# Side-chain swaps in an antibody Fv against a DUF2000 protein

Target, a DUF2000 domain-containing protein from candidate-phyla bacteria (possibly one domain of it): MQGDGVTTHRFVCVLSKKIENGRALNALGHMAAGLVGLIGKNDDFRFRDYVDADGNAHKNISDNPFIVLSAKNSNKLRTLKEELIEKNIPFTDFINTMVEGTYFEQHQRTNKTKEVDLEYFGICFFAEDYLAKQLTKKFSLFS

Starting Fv: VH: EVQLVESGGGLVQPGGSLRLSCAASGYFSKDEKVHWVRQAPGKGLEWIGGILSLTGKAIFSPKFKGRFTISADTSKNTAYLQMNSLRAEDTAVYYCARDRYYGIMAYWGQGTLVTVSS VL: DIQMTQSPSSLSASVGDRVTITCRASSSVSFFNLHWYQQKPGKAPKLLIYSASNLQSGVPSRFSGSRSGTDFTLTISSLQPEDFATYYCQQVSGKSTFGQGTKVEIK

The predicted pose of the binder on its target:
Amino acid sequence: MQGDGVTTHRFVCVLSKKIENGRALNALGHMAAGLVGLIGKNDDFRFRDYVDADGNAHKNISDNPFIVLSAKNSNKLRTLKEELIEKNIPFTDFINTMVEGTYFEQHQRTNKTKEVDLEYFGICFFAEDYLAKQLTKKFSLFS
Amino acid sequence: EVQLVESGGGLVQPGGSLRLSCAASGYFSKDEKVHWVRQAPGKGLEWIGGILSLTGKAIFSPKFKGRFTISADTSKNTAYLQMNSLRAEDTAVYYCARDRYYGIMAYWGQGTLVTVSS
Amino acid sequence: DIQMTQSPSSLSASVGDRVTITCRASSSVSFFNLHWYQQKPGKAPKLLIYSASNLQSGVPSRFSGSRSGTDFTLTISSLQPEDFATYYCQQVSGKSTFGQGTKVEIK
């Protein structure tokens, strides 16, 4: 039941400008799927079927906006991560050690790298509109 | 899994000070928060505050700001609650809790009793 | 600062009964910022449900959580003797607050 002034939400993914588009799309996909799994059941996600004129259901797409933004560098993403942790906003991130090789190799490489030496490729989170806008007002649309 | 052990509780006179410790058997990652929660005898749970280890920034319930401080020493895998100007109403079991994900306190210590009495 | 009003303060129920505990937030709390805990006498609290409706690992499926507006509900579908405990909700939107607790006594 929506439409009586209840606060709406949005998904936001902030991606590094320093990665190529194929990698950015892959990171976004991993982060978005992981975020929904991490939060679990959440009516605020507003997943719905869209029914076409023939009655076919196109399944499980959120009615919420999904905003894709750019970050100039890894430290901007690191700063965003700190804010999300402080405000208890669920998020997933994607880092340079998560690419190339098998998943086993990726886990090993990540385990051997201290946080200060990581390069952040992206962060994805879900929050109420006002808070998402506040957290991301310094980022521009991804292009 | 990481165990948490509080220590430093005991009997203290009104107006006194006490420092509680919360030691982890493993390490606190810098992305985690550690919280302090207390429970007076026969009463409910009361959140005191929490600290983000990465930044050293603490937030507090307004009730405790100014009298209590929270710190963490990640090299020792320990968080601290410094309590000053103690009052009889501060008598409680004090718990620490580990928050690995956006406020979800999945791991708790067993608590340490603080008694404030003449 | 968000207050959580929990009801009832206590209840008595028989084994097998359906038990419902409600927490009402004084203002908006996102679904992912509401958690439920169980505390047995002499023990630390134990996380039951996180993000309003997700069961913590090892928690029996008779426990469930839901939300309607600013009301959050914990349900025990068939009360068991080991469910004698006090239950708390907690909001974590910024500064945290707990509900005052609901003591469940089994008769």

The site spans target residues Leu38 to Phe45, the stretch from Lys81 to Pro90, and strand residues including His9, Phe126 and Glu128. The prefixes H: and L: mark the binder's heavy and light chains, each numbered sequentially, and unprefixed residues belong to the target. All structures and binding changes here are computed, and none has been checked by experiment.

## 1. H:Tyr102His

In CDR-H3, H:Tyr102 packs against Leu38, Asn88 and Pro90 and hydrogen-bonds to the Leu38 backbone. The candidate is predicted to bind better and becomes the working design.

Histidine keeps Asn88 and Pro90 but gives up Leu38, which H:Tyr101 takes over. L:Phe31 gains Phe45 and L:Phe32 gains Ala127. The benefit may come from the surrounding loops resettling more than from histidine itself.

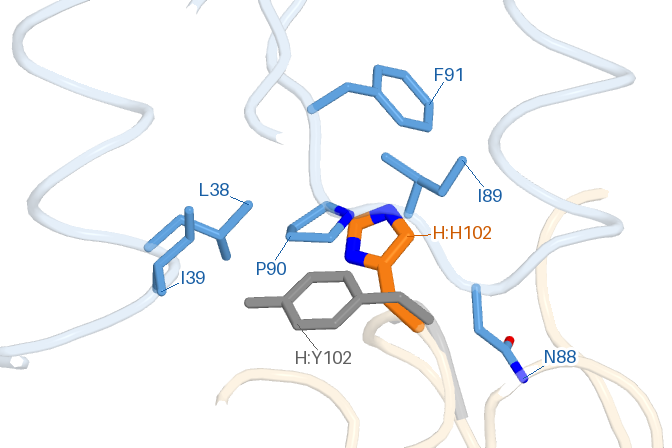
H:Tyr102His near Leu38, Asn88 and Pro90, with the old side chain gray, the new one orange and target residues blue. In every panel, a dashed line is a polar contact in that particular model; the description keeps to bonds found in a majority of the models.

## 2. L:Phe32Tyr

L:Phe32, in CDR-L1, rests on Pro90, Phe126 and Ala127. Predicted binding is stronger with tyrosine, and the swap is carried forward.

The ring stays on Pro90 and Phe126 and trades Ala127 for His9. Nearby, L:Ser30 gains a hydrogen bond to His9, and L:Ser51 one to the Ile39 backbone. Tyrosine plausibly suits a hydrophobic patch with a polar rim.

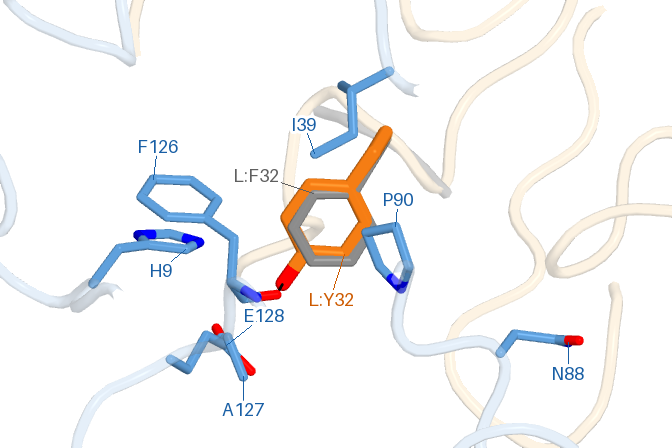
L:Phe32Tyr with His9, Pro90, Phe126 and Ala127.

## 3. L:Tyr32Arg

L:Tyr32 now covers His9, Pro90 and Phe126. With arginine there, the candidate scores below the working design and is dropped.

Arginine keeps Pro90 and forms a salt bridge with Glu128, but leaves His9 and Phe126. CDR-H3 also loses its packing on Leu38. An exposed charge pair apparently does not repay the lost ring packing.

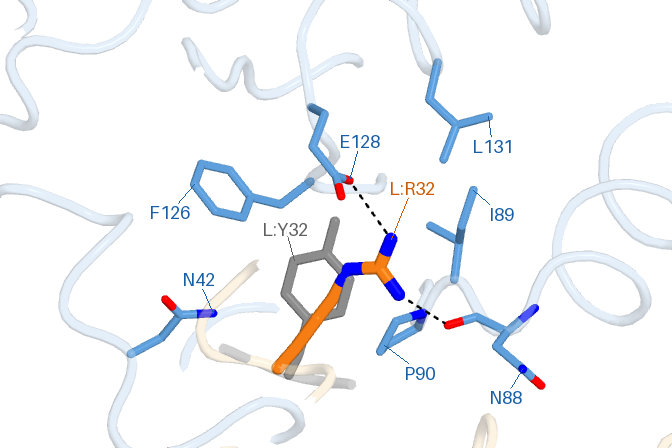
L:Tyr32Arg with Pro90, Phe126 and Glu128.

## 4. H:Gly103Tyr

H:Gly103 hydrogen-bonds to Asn88 through its backbone. The swap is predicted to be neutral and is not kept.

The new ring lies against Ile85, Asn88, Ile89 and Pro90 and bonds to the Ile89 backbone, while H:His102 loses Asn88 and Pro90. One ring seems to replace its neighbor on the same surface, for little net gain.

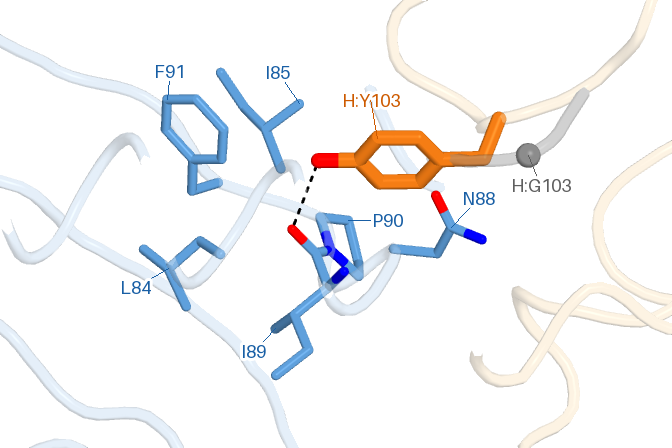
H:Gly103Tyr with Ile85, Asn88, Ile89 and Pro90.

## 5. L:Ser28Thr

In the working design, L:Ser28 of CDR-L1 only grazes Glu128. Predicted binding is essentially unchanged, so serine stays.

Threonine is just as peripheral, and its extra methyl group probably finds nothing to pack against.

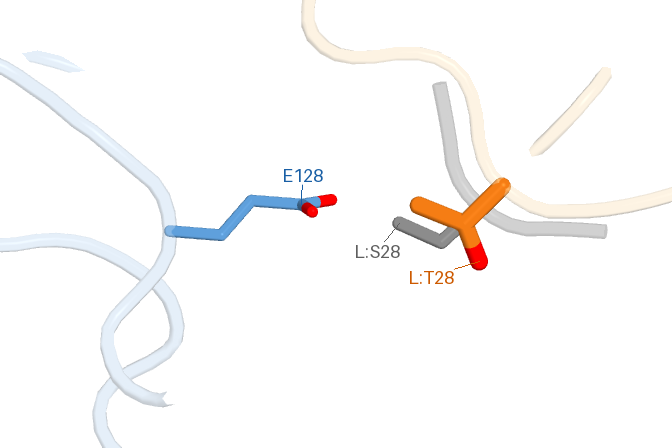
L:Ser28Thr beside Glu128.

## 6. H:Tyr101Ser + H:His102Tyr

Both CDR-H3 residues touch Leu38, and H:His102 also meets Asn88 and Pro90. Together the swaps are predicted to stabilize the complex, and both enter the working design.

H:Ser101 hardly reaches Leu38, while the restored H:Tyr102 covers Leu38, Asn88 and Pro90. L:Ser51 loses its bond to Ile39. Since histidine was favored beside H:Tyr101, the preferred ring at 102 may depend on its neighbor's size, but the two effects cannot be separated here.

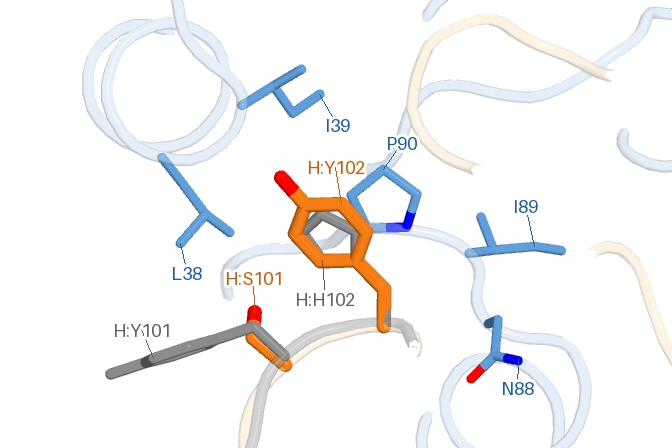
H:Tyr101Ser + H:His102Tyr with Leu38, Asn88 and Pro90.

## 7. L:Tyr32Met

Methionine replaces the ring that sits on His9, Pro90 and Phe126. This candidate is predicted to bind far worse, and tyrosine is retained.

Methionine touches Ile39, Pro90 and Phe126 but misses His9, and L:Phe31 comes away from Ile39, Asp44 and Phe45. Hydrophobicity alone seems insufficient, perhaps because a rigid ring also helps position the adjacent residue.

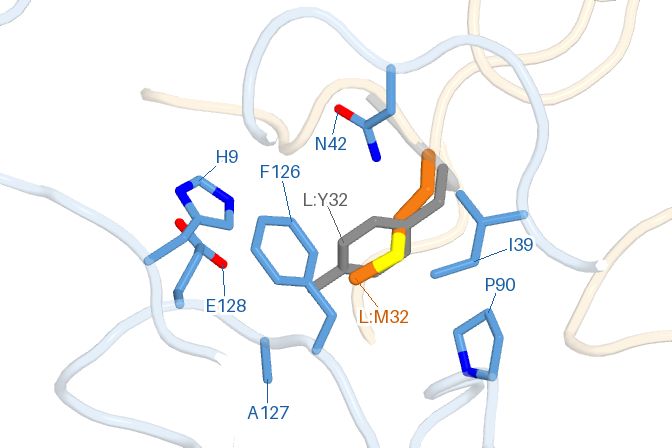
L:Tyr32Met with His9, Ile39, Pro90 and Phe126.

## 8. L:Tyr32Asp

The same tyrosine, packed on His9, Pro90 and Phe126, becomes aspartate. The swap is predicted to be strongly deleterious and is discarded.

The model cannot place this residue reliably, so no contacts explain the result. A short, charged side chain would be expected to fit a largely nonpolar patch poorly.

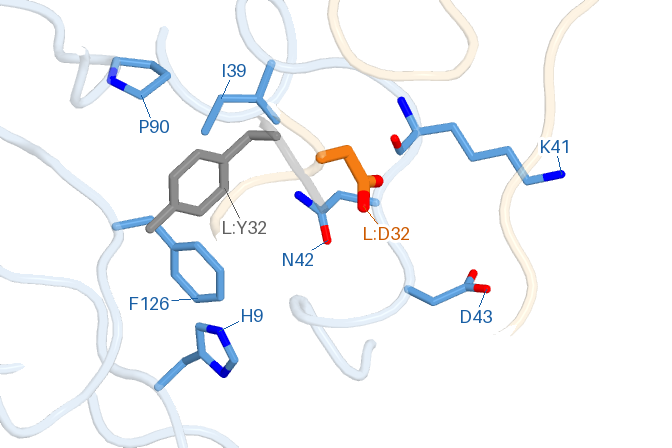
L:Tyr32Asp with His9, Pro90 and Phe126.

## 9. L:Asn54Trp

L:Asn54, in CDR-L2, hydrogen-bonds to the backbone of Ile39 and Lys41 and lies against Gly40. Predicted binding is weaker with tryptophan, so asparagine remains.

The indole packs on Gly40 and Lys41 without those bonds. L:Ser53 also loses its bonds to Lys41 and Asn42, and L:Ser30 its bond to His9. This exposed backbone likely prefers compact polar partners to bulk.

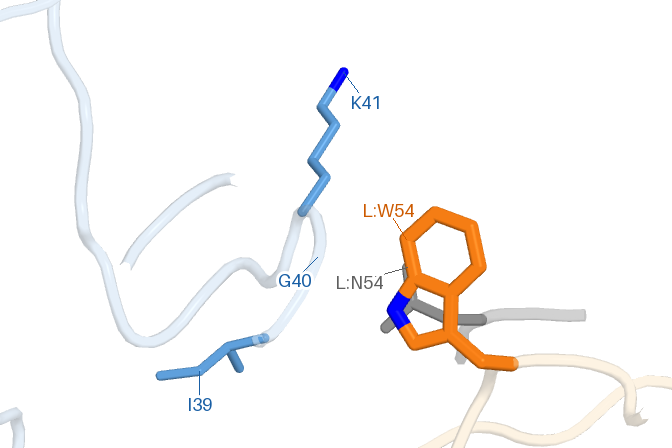
L:Asn54Trp with Ile39, Gly40 and Lys41.

## 10. H:Lys33Ile + L:Tyr50Asn

H:Lys33 of CDR-H1 packs on Ile85 and hydrogen-bonds to its backbone and to Asn88. Framework residue L:Tyr50 brushes Leu38 and Ile39. The pair scores about level with the working design and is set aside.

Isoleucine keeps only the Ile85 packing, L:Asn50 has no lasting contact, and L:Ser53 loses its bonds to Lys41 and Asn42. The contacts do not explain why these losses cost so little.

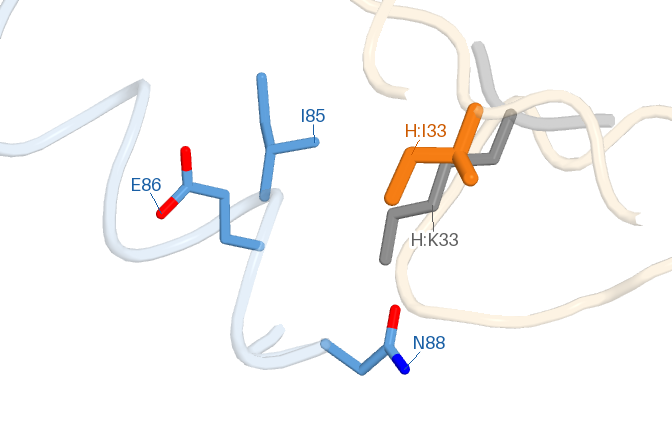
H:Lys33Ile with Ile85, Glu86 and Asn88.

## 11. L:Tyr32Thr

Threonine takes the place of L:Tyr32 over His9, Pro90 and Phe126. It is predicted to destabilize the complex and is not adopted.

Only the Pro90 contact survives. L:Ser30 loses its His9 bond, and L:Phe31 leaves Ile39 and Asp44. Threonine is probably too short to span the patch or support the loop.

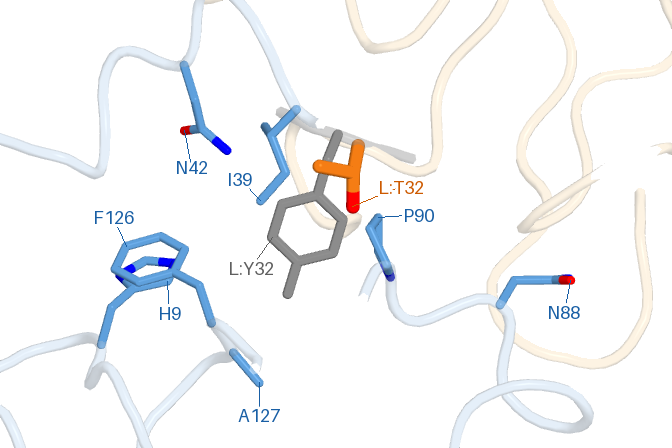
L:Tyr32Thr with His9, Pro90 and Phe126.

## 12. H:Lys30Arg

H:Lys30, in CDR-H1, has no persistent contact with the target. Arginine makes no appreciable difference to predicted binding, and lysine stays.

Arginine forms a salt bridge with Glu115, and H:Asp31 pairs with Lys81. At the edge of the site, water probably competes well with such pairs.

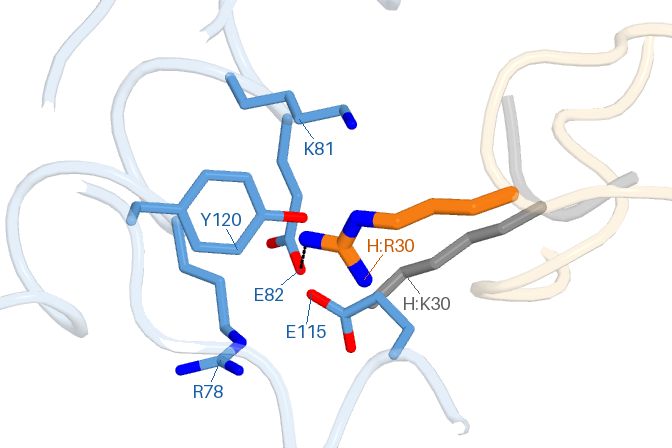
H:Lys30Arg with Lys81 and Glu115.

## 13. H:Asp31His + H:Tyr102Phe

H:Asp31 lightly touches Lys81 and Ile85, while H:Tyr102 packs on Leu38, Asn88 and Pro90. The combination is predicted to be neutral, leaving the working design as it is.

Histidine bonds to Lys81 and packs against it, Ile85 and Glu115. Phenylalanine keeps tyrosine's partners. The hydroxyl at 102 may be dispensable, though the two swaps could offset each other.

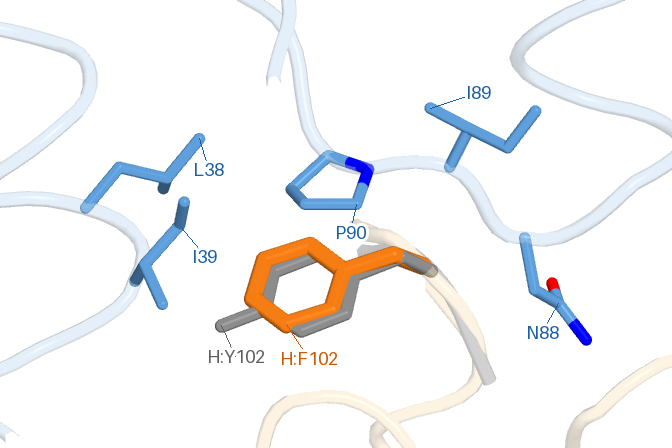
H:Tyr102Phe with Leu38, Asn88 and Pro90.

## 14. L:Tyr32Glu + L:Asn54Arg

L:Tyr32 lies on His9, Pro90 and Phe126, and L:Asn54 holds the backbone on either side of Gly40. The candidate scores far below the working design, and neither swap is kept.

Glutamate touches Pro90 and bonds to Asn42, abandoning His9 and Phe126. Arginine bonds to the Leu38 and Ile39 backbone, and L:Phe31 loses Ile39 and Asp44. The decline fits the other ring removals at 32, but arginine's share is unknown.

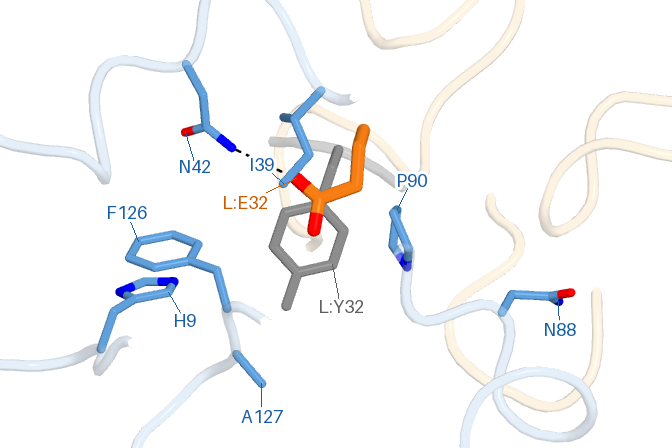
L:Tyr32Glu with His9, Asn42, Pro90 and Phe126.

## 15. L:Ser30His + L:Phe31Thr

L:Ser30 hydrogen-bonds to His9, and L:Phe31 nestles among Ile39, Asn42, Asp44, Phe45 and Phe126. The pair is predicted to bind worse and is dropped.

Histidine turns to Ala127 and Glu128, and threonine makes only a hydrogen bond to Asn42. CDR-L2 loses contacts with Ile39, Gly40 and Asn42. Losing the phenyl ring is a plausible cause, although neither swap is tested alone.

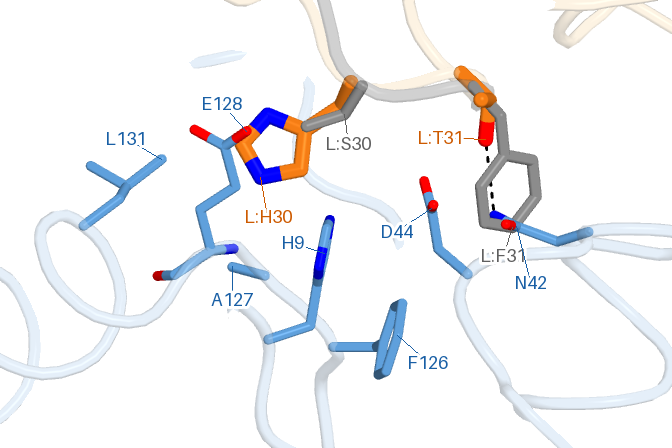
L:Ser30His + L:Phe31Thr with His9, Asn42, Phe126 and Glu128.

## The resulting design

The best design overall is candidate 6: VH: EVQLVESGGGLVQPGGSLRLSCAASGYFSKDEKVHWVRQAPGKGLEWIGGILSLTGKAIFSPKFKGRFTISADTSKNTAYLQMNSLRAEDTAVYYCARDRSYGIMAYWGQGTLVTVSS VL: DIQMTQSPSSLSASVGDRVTITCRASSSVSFYNLHWYQQKPGKAPKLLIYSASNLQSGVPSRFSGSRSGTDFTLTISSLQPEDFATYYCQQVSGKSTFGQGTKVEIK

It differs from the start by H:Tyr101Ser + L:Phe32Tyr, since position 102 has returned to tyrosine. It is predicted to bind far better than the start, with a confidently modelled interface.

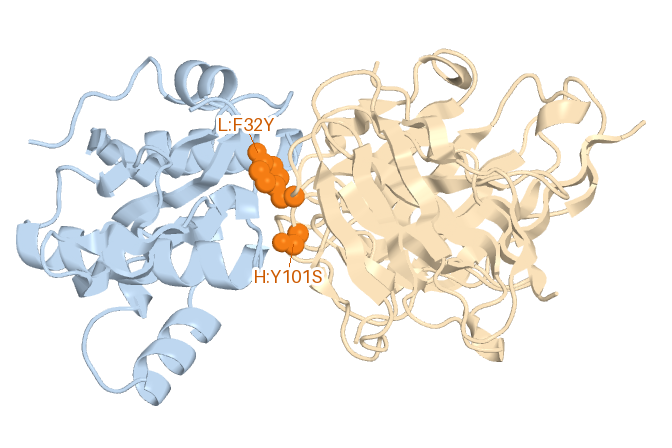
The final complex, with the target pale blue, the binder pale orange and side chains that differ from the start as orange spheres.

## What this target wants

The predictions most clearly favor an aromatic ring at L:32, preferably tyrosine, spanning His9, Pro90 and Phe126. They also support keeping L:Ser30 on His9 and L:Phe31 against Ile39 and Phe45. In CDR-H3, they favor a ring at H:102 over Leu38, Asn88 and Pro90, with tyrosine there paired with a small serine at H:101.

Around these rings, the favored model uses compact polar residues, L:Ser53 and L:Asn54, to bond to the Ile39 to Asn42 segment. Asn88 is held by H:Lys33, L:Asn33 and the backbones of H:Gly103 and L:Val92. H:Leu52 packs on Ile85, and H:Lys57 and L:Arg67 pair with Glu86 and Asp44, though no swap tests these positions.

The predictions argue against charged, short or flexible side chains at L:32 and against tryptophan at L:54. An extra ring at H:103 or a new salt bridge at the rim offers little predicted benefit.